# Design review: a minibinder against a Viridibacillus DUF3168 domain-containing protein

The starting design was a four-helix minibinder of 83 residues that laid helices 2, 3 and 4 against the strands and loops of its target, a DUF3168 domain-containing protein from Viridibacillus. All structures and binding effects were computed, not measured, and may be mistaken.

Target sequence: MAYELPFLDLQIAIIKKLKSDPALMAKAKGVFDAVQKNQAFPYITVGEPFSMPFDTKHSTGEELNLTIHVWSQYNGKREAYELLSMCQSQLMHRGYDVTGFKIESIVRKGTQVFDDVDASTKHGVLNMKYTITNK

Starting binder sequence: SEELAEKIIKIIRSEDSVDQAIIRISQIIESLLRDAGVDGLRDVIRVLERLVEEFGRDPSIDPRIVRLLEYYVSMLKRYIANQ

Structure prediction before any mutation:
């Protein structure tokens, strides 16, 4: 059974954390959990958190994965890499605005910018894993 | 399961923009992972690996879609291997 409270609250906290970085917001047009078809580039989307079958789950907490996506139309991969680096730095830094749970650990699981030179849009991904507990 | 493959193919056919297709495909895969059991994870990997092979041979499929599916296969295999 999926546990909705930490999923939604974590996603909201991540969006707020990213939006709190003035340098990131000077480069990105926004940070969203969903995007309209004509969203101006570049932008960031925060995927839904998910748990995997072997991740720790019990009444006091769990492990949640999610993917941060960056979207860019810069000719080349530089802007996507820059945005991913800024997201990673901001998310690895403490100071999340959270209520009802505690973030025990934050692990960066990897980054990638897709290597398709013909694409008008560049897509980058950052995989993060959060260990959280209920307060 | 085969329902995931059908949803991905439908998205590719219905979306004018590869960018929007990528966003929607990502969302569908990640939503399934929220509720996946052990067998569900293995099923997702099998389906995505088959689509990587089929789409990789199909010049009408944008390579970015293939690379997105490869990302999820790699991530899931790493996850299982680290258990």
């Amino acid at each position: 059974m999926a546990y909705e409270l930490p999923f939604l609250d974590l996603q909201i906290a991540i969006i707020k954390k990213l939006k709190s970085d003035p340098a990131l917001m000077a480069k990105a047009k926004g940070v969203f959990d969903a995007v309209q078809k004509n969203q101006a580039f570049p932008y960031i989307t925060v995927g839904e958190p998910f748990s995997m079958p072997f991740d720790t789950k019990h009444s006091t907490g769990e492990e949640l994965n999610l993917t941060i996506h960056v979207w860019s139309q810069y000719n080349g991969k530089r802007e996507a890499y820059e945005l991913l680096s800024m997201c990673q730095s901001q998310l690895m830094h403490r100071g999340y605005d959270v209520t009802g749970f505690k973030i025990e650990s934050i692990v960066r699981k990897g980054t990638q910018v897709f290597d398709d030179v013909d694409a008008s849009t560049k897509h980058g991904v950052l995989n993060m894993k959060y260990t959280i507990t209920n307060k | 399961s085969e329902e995931l493959a059908e949803k991905i193919i439908k998205i590719i056919r219905s979306e004018d923009s590869v960018d929007q297709a990528i966003i929607r495909i990502s969302q569908i895969i990640e939503s399934l992972l929220r509720d996946a059991g052990v067998d569900g994870l293995r099923d997702v990997i099998r389906v995505l690996e088959r689509l990587v092979e089929e789409f990789g041979r199909d010049p009408s499929i944008d390579p970015r879609i293939v690379r997105l599916l490869e990302y999820y296969v790699s991530m899931l295999k790493r996850y299982i291997a680290n258990q």

On binder helix 2, Asp19 hydrogen-bonded to target Thr121, and Ile22 and Ile23 covered target Trp71. Farther along, Glu30 and Leu33 lay against target Phe50, and Arg34 formed a salt bridge with target Glu48. Helix 3 brought Val38 and Leu41 to the target loop spanning Met52 to Phe54. On helix 4, Arg64 and Arg67 met target Asp116, Tyr71 rested on target Thr67, Phe114 and Val125, and Tyr79 reached the target's Met52 loop.

## L68E

For L68E, the predicted outcome was a large loss of affinity. Leu68, on binder helix 4, had only grazed target Phe114 and His123, yet the mutant could not be placed reliably on the target. A charge may have been costly beside these rings, or the leucine may have supported the binder's own fold. The starting design remained the incumbent, the best design so far.

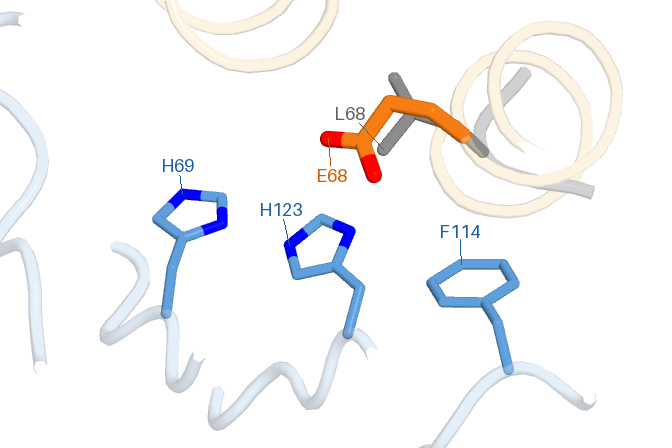
L68E beside target His69, Phe114 and His123, with the old side chain in gray, the new one in orange and target residues in blue. In every panel, a dashed line is a polar contact in that particular model; the description keeps to bonds found in a majority of the models.

## L68G

Given L68G, the mutant was expected to bind far less well than the incumbent, and it was dropped. Again no dependable binding arrangement emerged. Glycine adds no charge, but it removes the side chain and destabilizes helices. Together with the glutamate result, this suggested that leucine's hydrophobic bulk mattered more than its light target contacts implied.

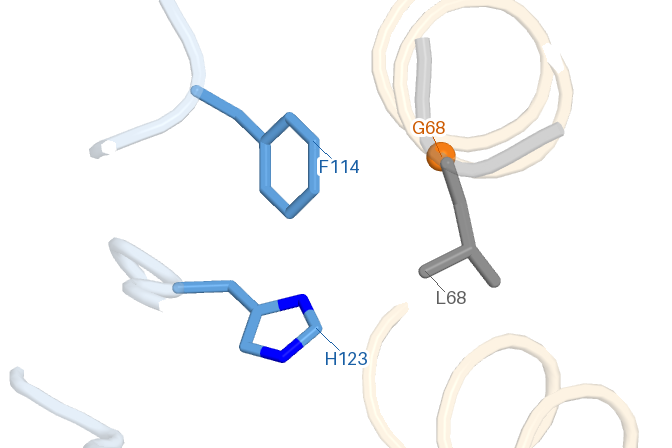
L68G, overlaid on the earlier design's pose, with target Phe114 and His123.

## D35N

The D35N mutant was predicted to keep roughly the incumbent's affinity. Asp35 on binder helix 2 had brushed target Ala2, while asparagine made no lasting contact. Binder Tyr79 also lost its hydrogen bond to the backbone of target Phe54, at no evident cost. The charge at this peripheral position seemed dispensable, and the incumbent stayed.

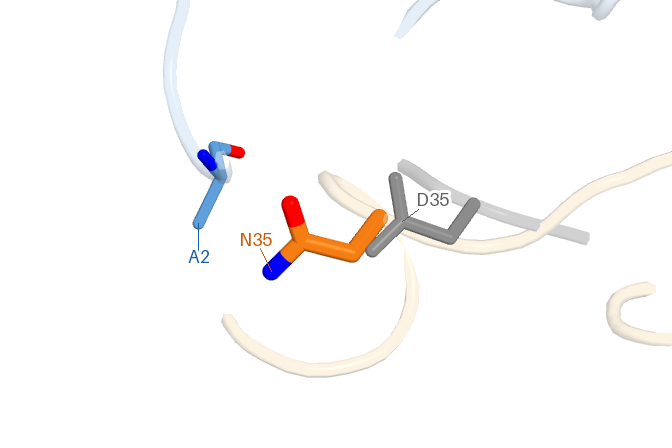
D35N shown with target Ala2.

## D19G, E30L and L33F

With D19G, E30L and L33F, modelled binding suffered badly, and none was kept. All three lay on binder helix 2. Glycine removed the side chain that had hydrogen-bonded to target Thr121, while leucine and phenylalanine replaced residues lying against target Phe50. The complex was too uncertain to interpret, so a weakened helix, a lost bond and crowding all remained possible causes.

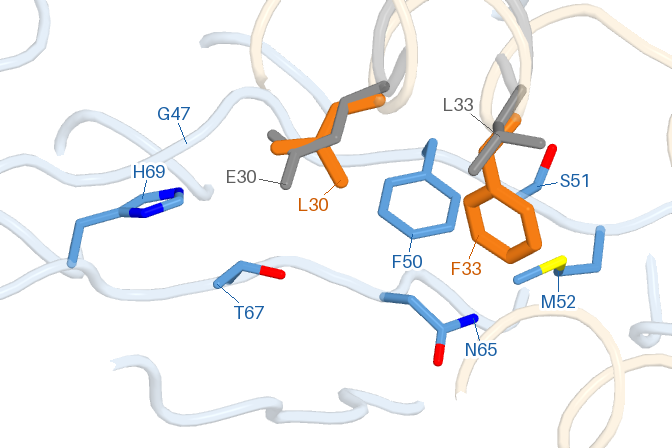
E30L and L33F, overlaid on the earlier design's pose, with target residues including Phe50, Met52 and His69.

## S26N, V38I and L41A

Placed in the incumbent, S26N, V38I and L41A seemed unfavorable to predicted binding. Asn26 on binder helix 2 made fuller contact with target His69 than serine had. On helix 3, however, Ile38 only skimmed target Pro53 and Phe54, and Ala41 kept target Met52 but lost Pro53. Thinner hydrophobic cover of that loop plausibly outweighed the gain, though no mutation was isolated. The set was discarded.

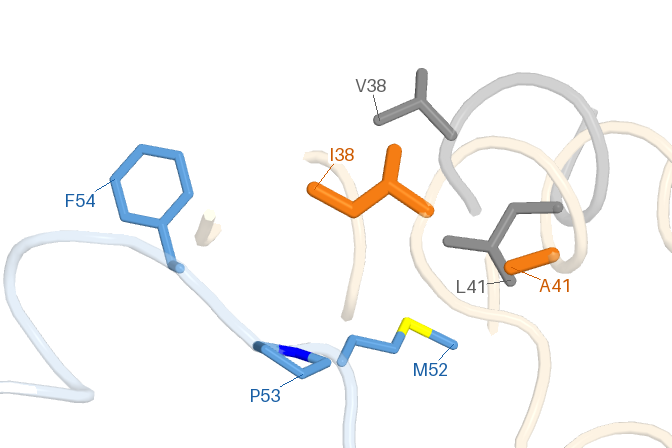
V38I and L41A with target Met52, Pro53 and Phe54.

## E15L, D35E and L68K

For E15L, D35E and L68K, the computed outcome was a steep loss of affinity, leaving the incumbent in place. Binder Glu15, in a loop, had made no steady target contact, and Asp35 very little. The mutant had no credible docked position. Suspicion fell on L68K, since both earlier replacements of that leucine had behaved the same way, but the accompanying mutations could have contributed.

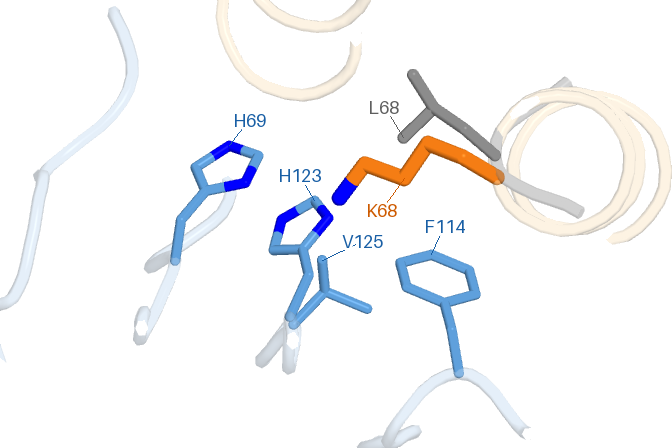
L68K, overlaid on the earlier design's pose, with target His69, Phe114, His123 and Val125.

## Y71T

Given Y71T, the mutant was expected to fall short of the incumbent in binding. Tyr71 on binder helix 4 had combined packing with a hydrogen bond to target Thr67. Threonine still met target Phe114 and Val125 but no longer reached Thr67. It too carries a hydroxyl, so the ring's reach and surface were probably what was missed. Tyrosine was retained.

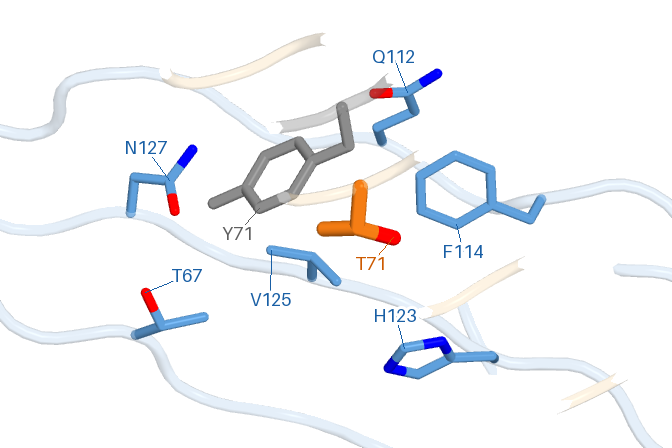
Y71T among target residues including Thr67, Phe114 and Val125.

## Q20Y

The Q20Y mutant was predicted to gain a great deal of affinity, and it became the incumbent. Gln20 on binder helix 2 had scarcely reached target Gln36 and Lys37, whereas tyrosine packed against Lys37. An aromatic ring offers a broad surface to the methylene groups of a lysine, which may explain the fit.

Other contacts changed too. Binder Glu15 formed a salt bridge with the same lysine, binder Glu30 hydrogen-bonded to the backbone of target Glu48, and binder Leu76 moved from target Met52 to Phe50. Some of the benefit may have come from this wider settling.

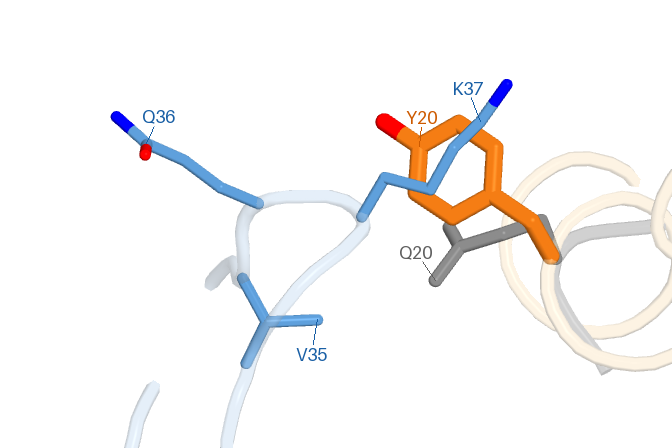
Q20Y beside target Val35, Gln36 and Lys37.

## D19P, S31R and Y79I

With D19P, S31R and Y79I, computed binding improved, and all three were carried forward. Binder Pro19 gave up the hydrogen bond to target Thr121 but packed against both Thr121 and Trp71. It sat near the start of helix 2, where proline is more easily tolerated than in mid-helix. Binder Arg31 turned serine's faint contact with target Glu48 into a salt bridge.

In the incumbent, binder Tyr79 had rested on target Met52 and Asn65, and isoleucine added target Phe50 and Pro53 to these. Each mutation made chemical sense, but none could be credited alone.

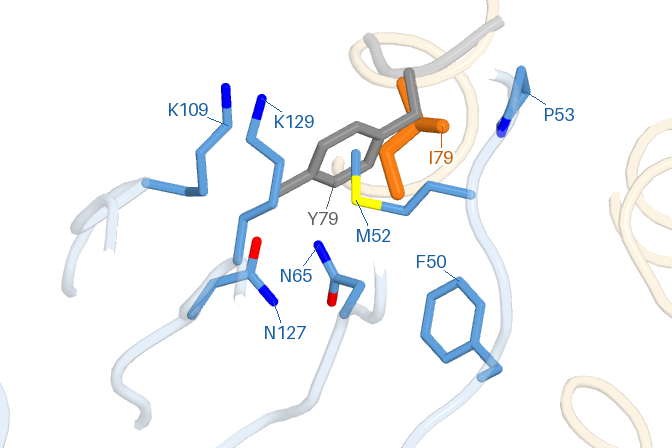
Y79I with target residues including Phe50, Met52, Pro53 and Asn65.

## I9R, P19D and V38L

Together, I9R, P19D and V38L appeared to weaken predicted binding and were rejected. Position 9, on binder helix 1, had no steady target contact before or after. Restoring binder Asp19 lost the packing against target Trp71, and binder Leu38 traded target Ser51, Met52 and Pro53 for Phe54. This fitted a preference for proline and valine at those sites, although Arg9 might also have disturbed the binder's fold.

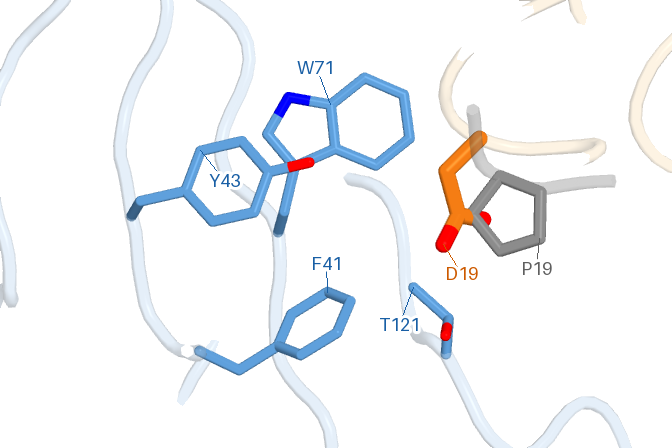
P19D with target Phe41, Tyr43, Trp71 and Thr121.

## E30Y

For E30Y, the prediction was a large loss of affinity, so the incumbent stood. Binder Glu30 had hydrogen-bonded to target His69 and the backbone of target Glu48. Tyrosine bonded to target Thr67 instead and spread across Gly47, Glu48 and Phe50. Meanwhile binder Pro19, Tyr20 and Ile23 lost contact with target Thr121, Gln36 and Tyr43, respectively. The bulky ring may have gained local packing at the expense of glutamate's polar interactions and the seating of helix 2.

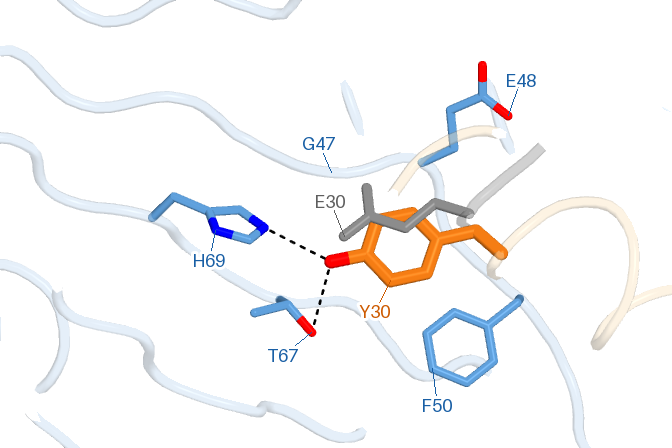
E30Y with target Gly47, Glu48, Phe50, Thr67 and His69.

## E30D

Given E30D, the mutant was expected to surpass the incumbent in binding, and it took its place. Binder Asp30 kept the hydrogen bond to the backbone of target Glu48 and packed against that residue, while giving up target Gly47 and His69. The His69 bond was therefore apparently dispensable. Aspartate is one methylene shorter than glutamate, and the contrast with tyrosine suggested a tight site suited to a compact hydrogen-bond acceptor.

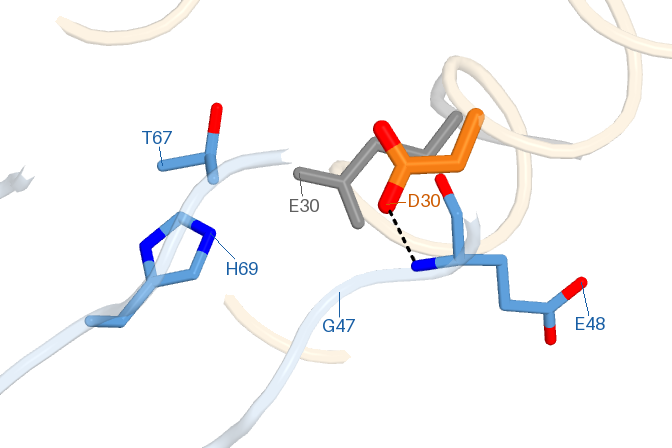
E30D with target Gly47, Glu48, Thr67 and His69.

## R31I, L41A and Y71G

The mutant carrying R31I, L41A and Y71G was predicted to lose much of its affinity and was set aside. No trustworthy complex emerged. The mutations removed the charge by which binder Arg31 paired with target Glu48, shortened the leucine on target Phe50 and Pro53, and deleted the ring over target Thr67, Phe114 and Val125. Y71T had already pointed to that ring's value, but the damage here could not be apportioned.

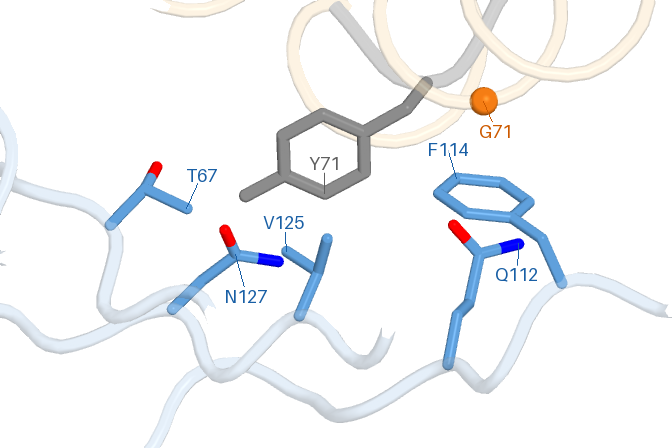
Y71G with target residues including Thr67, Phe114 and Val125.

## N82D

With N82D, modelled binding was essentially unaffected, and the mutation was not adopted. Asn82, at the end of binder helix 4, had lightly touched target Lys109, and aspartate made a salt bridge to it. Such pairs at the edge of an interface often yield little because water competes for both charges, which may have been the case here.

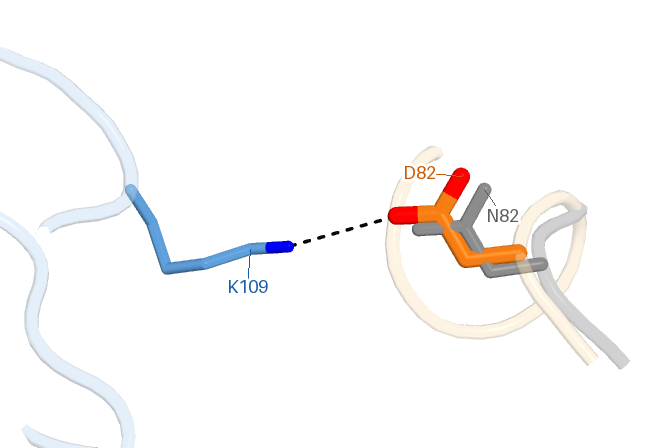
N82D beside target Lys109.

## R67N

Placed in the incumbent, R67N seemed inconsequential for predicted binding. Arg67 on binder helix 4 had paired with target Asp116 in the starting design, but by this stage it only packed against target Phe114. Asparagine preserved that contact, which probably explained why the charge could be spared. The incumbent kept arginine.

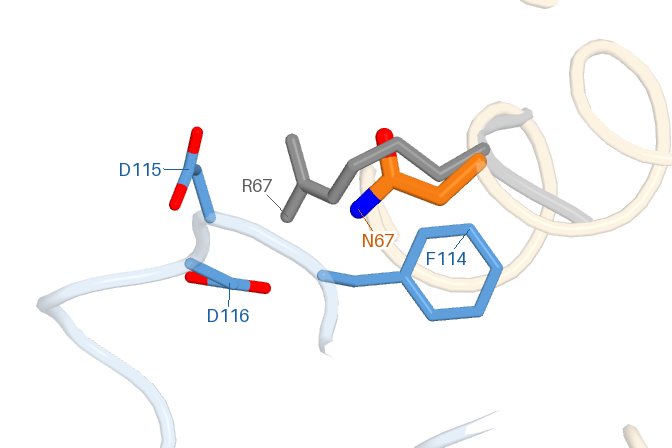
R67N with target Phe114, Asp115 and Asp116.

## I79L

For I79L, the computed outcome was no appreciable change in affinity. Binder Leu79 held on to target Phe50, Met52 and Asn65 and let go of Pro53. This largely hydrophobic patch appeared to accept either branching pattern in a side chain of the same size. Isoleucine stayed.

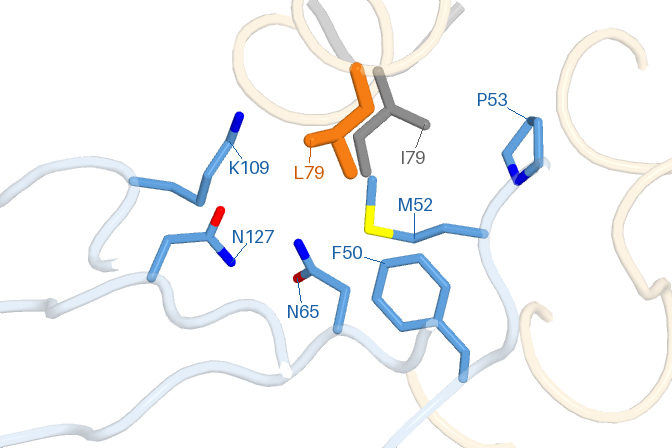
I79L with target residues including Phe50, Met52, Pro53 and Asn65.

## I23L, S26E and R67L

Given I23L, S26E and R67L, the mutant was expected to bind far more weakly than the incumbent, and it was dropped. Binder residue 23 left target Tyr43 and Trp71 for Asp33, Ala34 and Val35. Binder Glu26 hydrogen-bonded to target His69, which serine had only brushed, and binder Leu67 met target Asp116 as well as Phe114.

The whole binder shifted, separating its Glu15 from target Lys37 and its Pro19 from target Trp71 and Thr121. The new contacts apparently failed to make up for this, though which mutation drove the shift was unresolved.

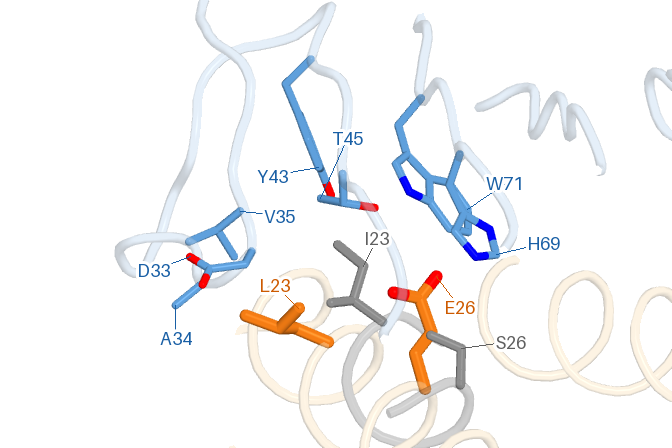
I23L and S26E with target residues including Val35, Tyr43, His69 and Trp71.

## R64L

The R64L mutant was predicted to have about the incumbent's affinity and was not taken up. Arg64 on binder helix 4 had lain against target Asp116 and Ala119, while leucine touched target Phe114, Asp115, Asp116 and Thr121. However, binder Asp62 came close to the like charge of target Asp116, and binder Pro19, Tyr20 and Ile23 each lost some packing. Gains and losses may have cancelled.

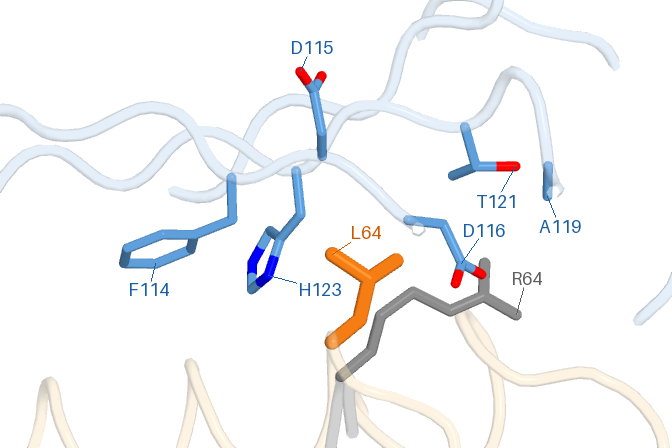
R64L with target residues including Phe114, Asp116, Ala119 and Thr121.

## The final design: D19P, Q20Y, E30D, S31R and Y79I

The best design overall was the E30D mutant, which had inherited Q20Y, D19P, S31R and Y79I. It was predicted to bind far better than the starting design, and its interface was modelled with confidence.

Final binder sequence: SEELAEKIIKIIRSEDSVPYAIIRISQIIDRLLRDAGVDGLRDVIRVLERLVEEFGRDPSIDPRIVRLLEYYVSMLKRIIANQ

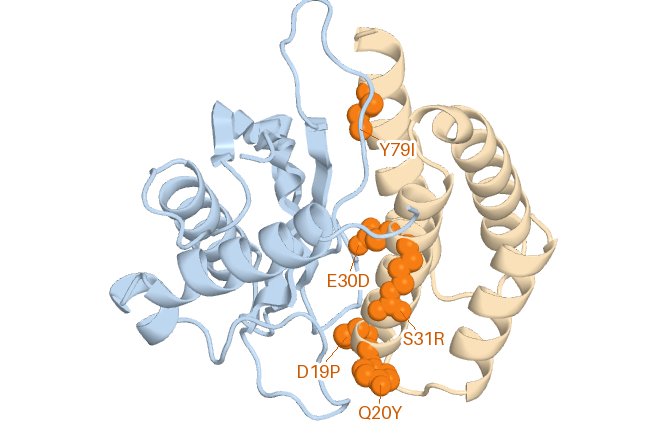
The final complex, with the target in pale blue, the binder in pale orange and the side chains that differ from the start as orange spheres.

## What the target wanted from a binder

Along binder helix 2, the predictions favored tyrosine at position 20 against target Lys37 and the short aspartate at 30 against the backbone of target Glu48, both supported by single mutations. They also favored nonpolar residues at 19, 22 and 23 around target Trp71 and arginines at 31 and 34 beside target Glu48, though that evidence came from contacts and combined mutations.

On helices 3 and 4, the favored design covered the target's Phe50 to Pro53 stretch with Val38, Leu41, Met75, Leu76 and Ile79, with leucine serving about as well at 79. It kept binder Tyr71 to reach target Thr67 while covering Phe114 and Val125, and binder Leu68 despite its sparse contacts. Binder positions 64, 67 and 82 each tolerated the single mutation tried.

The predictions argued against a charge or glycine at binder position 68, a small residue at 71, a bulky ring at 30, and combinations that drew helix 2 away from target Trp71 or thinned the packing on target Pro53. A new hydrogen bond or salt bridge did not by itself guarantee a predicted gain, particularly when established contacts were lost elsewhere.